Interviewer: The target is Modulator of RNase II stability, from Gammaproteobacteria.

Target sequence: MGLCILIWIILKKVNDAYGHLFGDQLLRDVSLAILSCLEHDQVLARPGGDEFLVLASNTSQSALEAMASRILTRLRLPFRIGLIEVYTSCSVGIALSPEHGSDSAAIIRHADTAMYTAKEGGRGQFCVFTPE

Starting binder sequence: SSPHEKEYKLLADLIFEAAGPELSPEEREEFKKKLEEAVKKAIEEGMSLEEFWANLLKILKEFGLYYN

Backbone model:
Amino acid sequence: MGLCILIWIILKKVNDAYGHLFGDQLLRDVSLAILSCLEHDQVLARPGGDEFLVLASNTSQSALEAMASRILTRLRLPFRIGLIEVYTSCSVGIALSPEHGSDSAAIIRHADTAMYTAKEGGRGQFCVFTPE
Amino acid sequence: SSPHEKEYKLLADLIFEAAGPELSPEEREEFKKKLEEAVKKAIEEGMSLEEFWANLLKILKEFGLYYN
């Protein structure tokens, strides 16, 4: 049995171009889109900024990879805010308990590391944390 | 020790770290106490991890933090 966490980032360019009220509405719409990809017993949290965290328990790595793929696919679709149509992308990092850490800070940090690896690899993808 | 004591504590800590920052300091302290009470009860009862997770989600909902 494992606990898995996802972290990802929305592209910064969108928020700067249209001001803070537009950015807030985009983040709300992205939140709803992510929620539509989760099982009812999974948690979406926003630790801050343009980052989201998904907490899942009693699941598998392959199930989380499938969920990450659904999120990636869903977020490739444009968001419409008023008359403006916005394309964004995300990067997803996955870390598993206990394989990738025995405390919450380590697991969150390792999911964040995997997410930045996915971002540096070209975005629009997920990575599972690998100890190295 | 309890067969899942480490897992109960880990899951509660993750919930607190991920969702707790959205609460006022007073609500955050109450949230922490509720999570600690849930862990204590789970240890005493030898609760399954599935049942424990469901209890954590109820606490999140009580504090307006459960978004699913």

Designer: All structures and binding outcomes here are computed predictions, not experimental measurements.

Interviewer: Is the W53F design a poorer binder than the starting sequence?

Designer: Yes, it is predicted to be poorer. W53, in the binder's third helix, lies against target V43, L55, A56 and S57 and hydrogen-bonds to the backbone of target D41. Phenylalanine is smaller and has no ring NH to donate, and the design cannot be placed reliably. Either loss could be responsible.

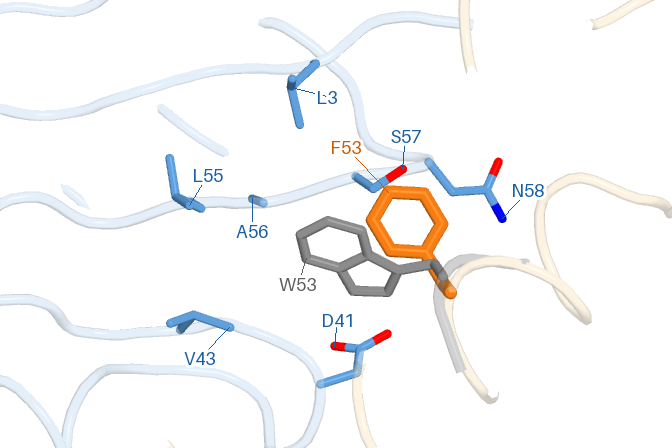
W53F overlaid on the parent's pose, with the old side chain gray, the new one orange and target residues, including D41, V43 and L55, blue. These views use one predicted model apiece and draw its polar contacts as dashes; the text goes by what most predictions agree on, which may be fewer bonds.

Interviewer: Could L60M give the binder a tighter hold?

Designer: No, the predicted hold stays similar. Both side chains reach target V43 from the third helix, so one flexible hydrophobic residue apparently substitutes for another. Binder E22 also gains a hydrogen bond to the backbone of target R46, without evident benefit.

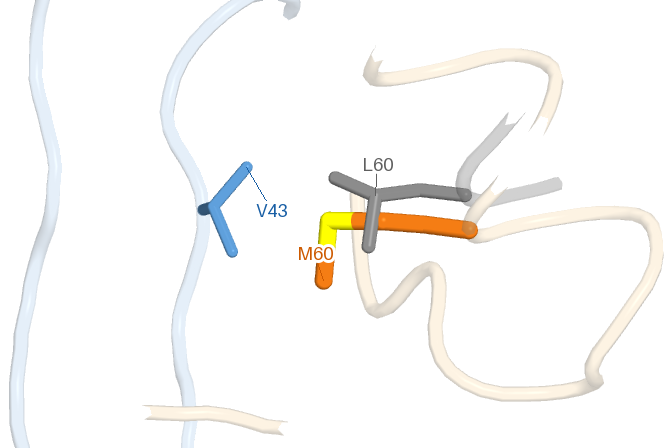
L60M beside target V43.

Interviewer: I only have budget for mutations that improve binding. Does H4Y qualify?

Designer: It doesn't; predicted binding is flat. Position 4 sits in a loop near the binder's N-terminus, and neither histidine nor tyrosine keeps in contact with the target.

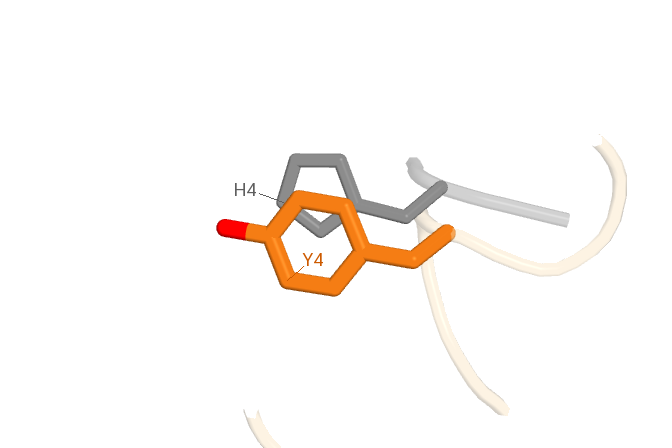
H4Y, with no target residue near enough to draw.

Interviewer: Does I15D make a poorer binder than the parent sequence?

Designer: Yes, a much poorer one in the prediction. I15, in the binder's first helix, rests against L55 on a target strand. With aspartate, no dependable binding arrangement emerges, probably because a charge is costly to bury against a hydrophobic surface.

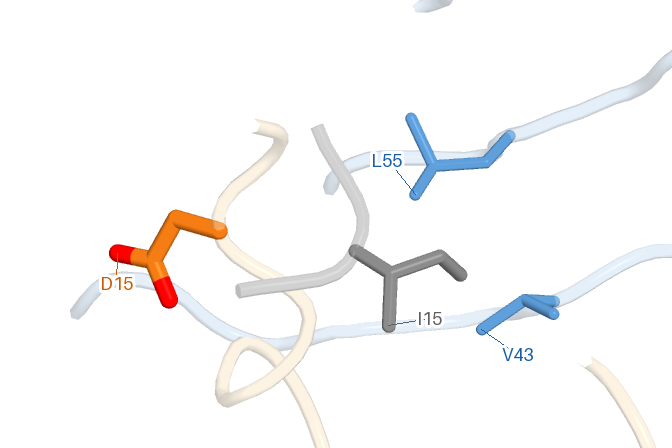
I15D overlaid on the parent's pose, with target V43 and L55.

Interviewer: Could L49I tighten the hold?

Designer: No, the modelled hold is about the same. This third-helix position trades contact with target M1 for target L3, while binder N68 loses touch with target L35. A hydrophobic side chain of the same size seems to serve equally well.

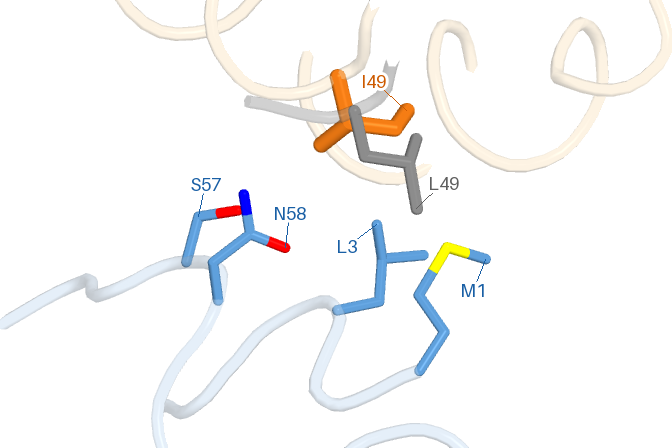
L49I with target M1, L3, S57 and N58.

Interviewer: Does L10F earn a place in my budget?

Designer: It doesn't; predicted binding goes down. L10, in the first helix, fits against target D103, S104 and I107, where a loop meets a helix. With phenylalanine the binder's placement becomes uncertain. The ring is still hydrophobic, so its bulk or shape is the likelier problem.

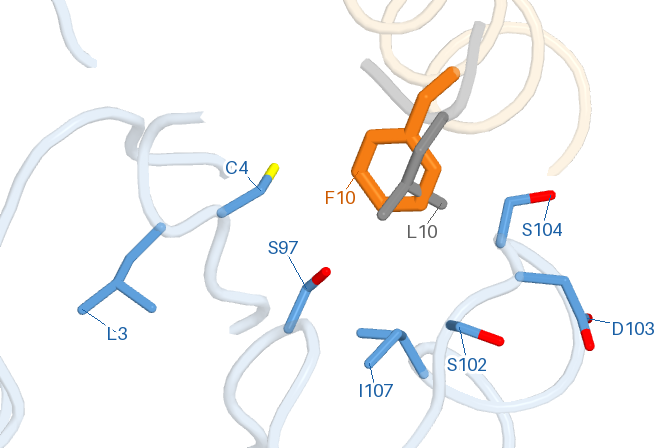
L10F among target residues including D103, S104 and I107.

Interviewer: Is L10I a poorer binder than the parent sequence?

Designer: No, it is predicted to be equivalent. Isoleucine keeps target D103 but loses S104 and I107, while binder K6 picks up target S102. The position appears to accept a reshaped aliphatic side chain more readily than a larger ring.

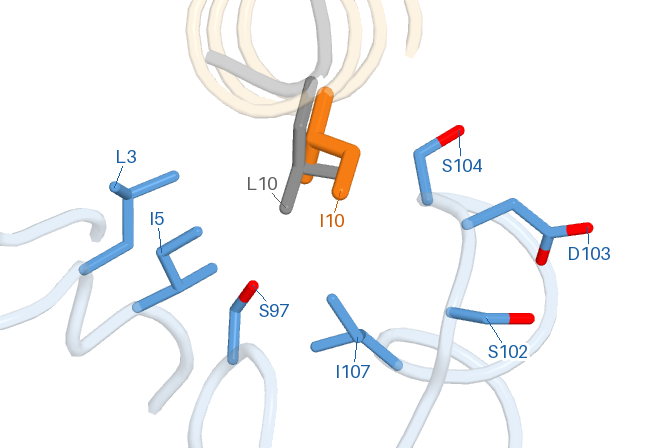
L10I with nearby target residues, including S102, D103, S104 and I107.

Interviewer: Could E22Y strengthen the binder's grip?

Designer: No, the predicted grip is far looser. E22, in the first helix, only grazes R46 in a target loop, yet the tyrosine design has no trustworthy bound structure. So light a contact doesn't explain such a drop, though the ring may be hard to accommodate.

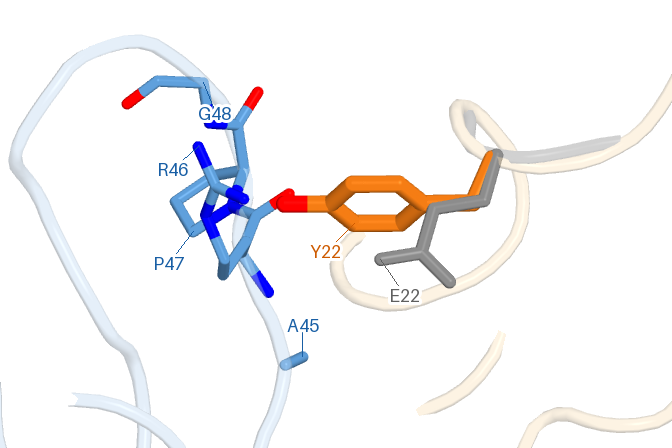
E22Y overlaid on the parent's pose, with target A45, R46, P47 and G48.

Interviewer: Does L49Y qualify as an improvement?

Designer: It doesn't; computed binding falls sharply. Leucine touches target M1, whereas tyrosine leaves the docking unresolved. Since isoleucine is tolerated, I infer that this spot suits a compact aliphatic group better than a long ring with a polar tip.

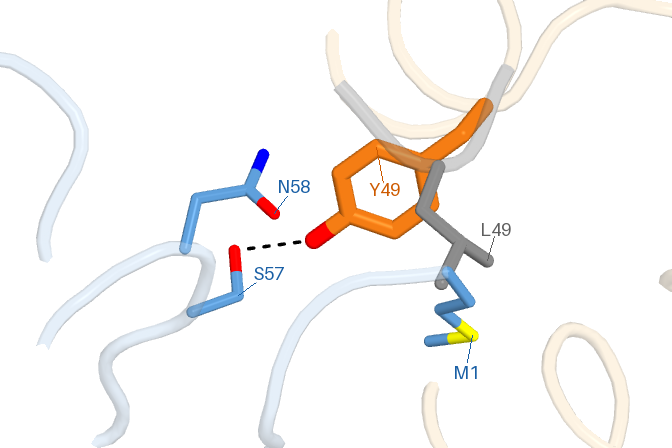
L49Y with target M1, S57 and N58.

Interviewer: Is the E17Y design a poorer binder than the parent sequence?

Designer: No, it is predicted to be a far better binder. E17, in the first helix, hydrogen-bonds to target S104 and touches I108. Tyrosine gives up that bond, keeps I108 and reaches W8 and L53 on the target's strands. Covering this hydrophobic patch with a ring plausibly outweighs the lost bond.

Other contacts shift too. Binder D13 meets target S104, binder L14 meets target L55 and binder P21 meets target P47, while binder L10 loses target I107. This design becomes the parent sequence.

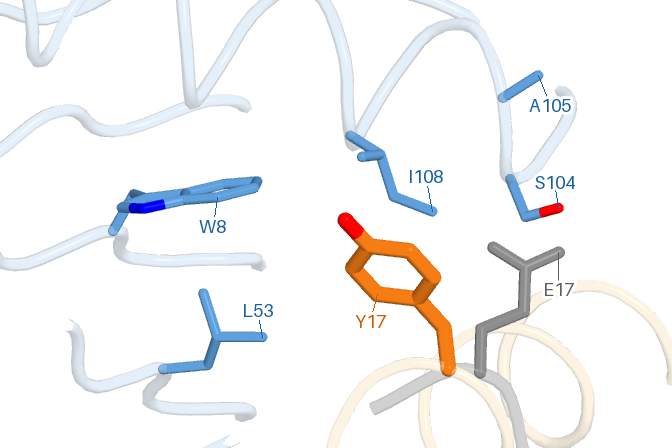
E17Y with target W8, L53, S104, A105 and I108.

Interviewer: Could adding A19F give a tighter hold?

Designer: Yes, the predicted hold is tighter. A19, also in the first helix, hardly reaches target A45. Phenylalanine extends along the target strand across V43, L44 and A45, probably covering surface that a methyl group leaves bare. Binder E22 gains a hydrogen bond to the backbone of target R46, and binder A18 loses target L55. The parent sequence now carries both E17Y and A19F.

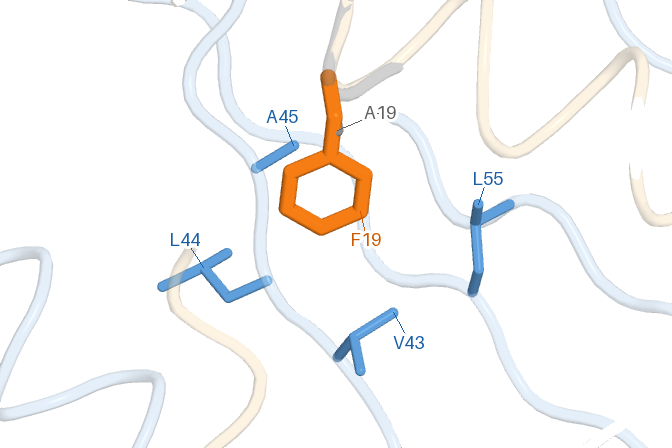
A19F with target V43, L44, A45 and L55.

Interviewer: Is W53H worth funding for improved binding?

Designer: It isn't; predicted binding drops steeply. Histidine keeps the hydrogen bond to the backbone of target D41 and adds one to S57, but tryptophan's snug contact with V43, L55, A56 and S57 disappears. Phenylalanine also fares worse in the earlier parent, which suggests that the large ring surface matters and hydrogen bonds alone cannot replace it.

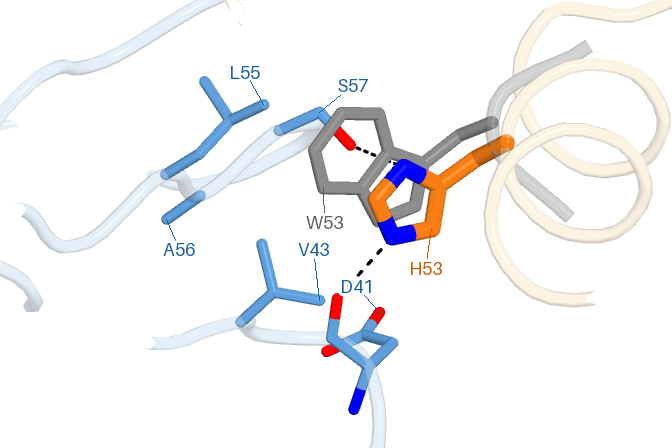
W53H with target D41, V43, L55, A56 and S57.

Interviewer: Does L11Y bind more poorly than the parent sequence?

Designer: No, the prediction has them level. L11, in the first helix, touches target C4. Tyrosine instead lies against target S57 and hydrogen-bonds to it, so the new interaction may simply offset the lost one.

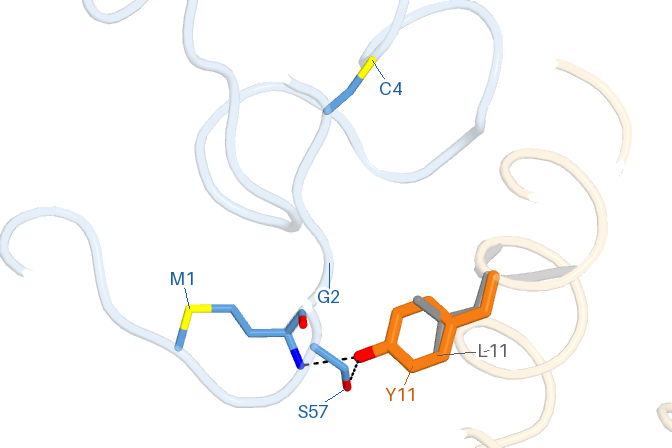
L11Y with target M1, G2, C4 and S57.

Interviewer: Could H4Y tighten the hold of this parent sequence?

Designer: No, the expected hold again stays similar. Even with Y17 and F19 present, neither residue at this loop position engages the target consistently.

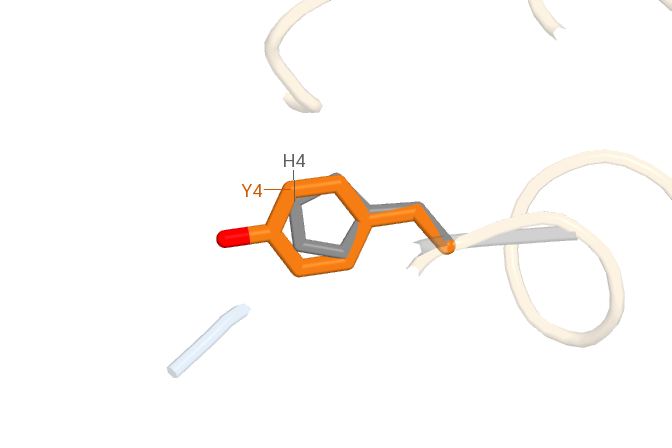
H4Y, with no target residue within drawing range.

Interviewer: Does E22Q make the cut for my budget?

Designer: It doesn't; modelled binding is flat. Glutamine stays against target R46 but loses the hydrogen bond to its backbone. Neither that bond nor the negative charge seems essential. Given the earlier tyrosine result, a slender polar side chain appears to suit the site.

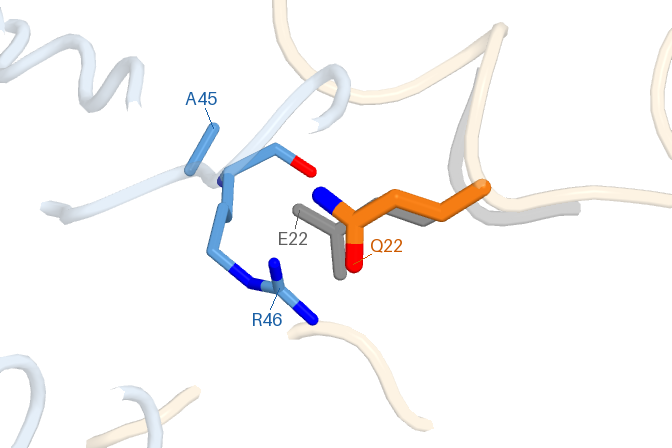
E22Q with target A45 and R46.

Interviewer: Is L14K a poorer binder than the parent sequence?

Designer: Yes, it is predicted to be far poorer. From the first helix, L14 bridges C4 and L55 on the target's strands and S104 and I108 on a target helix. With lysine, no reliable complex is predicted. As with I15D, the likely cause is a charge forced into mostly nonpolar surroundings.

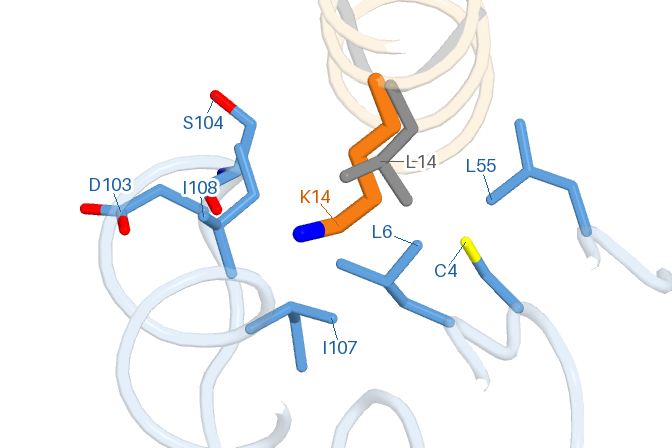
L14K overlaid on the parent's pose, with target residues including C4, L55, S104 and I108.

Interviewer: Which design is best overall?

Designer: The one with E17Y and A19F. It is predicted to bind far better than the starting sequence, and its interface is modelled with confidence.

Final sequence: SSPHEKEYKLLADLIFYAFGPELSPEEREEFKKKLEEAVKKAIEEGMSLEEFWANLLKILKEFGLYYN

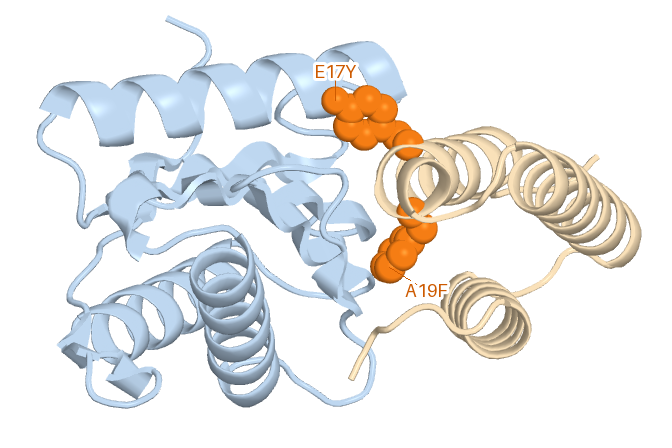
The final complex, with the target pale blue, the binder pale orange and side chains that differ from the start as orange spheres.

Interviewer: What does this target want from a binder?

Designer: The predictions favor broad hydrophobic coverage by the binder's first and third helices. That means tyrosine at 17 against target W8, L53 and I108, and phenylalanine at 19 along target V43 to A45. It also means tryptophan at 53, which covers target V43 and L55 to S57 while bonding to the D41 backbone. Binder L14 and I15 supply nonpolar contact around target L55.

The models prefer leucine or isoleucine at binder positions 10 and 49, and glutamate or glutamine at 22. Methionine at 60 and tyrosine at 4 or 11 are tolerated without predicted gain. They argue against charges at 14 and 15, smaller rings at 53, and bulky aromatics at 10, 22 and 49. Added rings are favored where they can reach uncovered hydrophobic surface, while an extra hydrogen bond alone does not reliably improve predicted binding.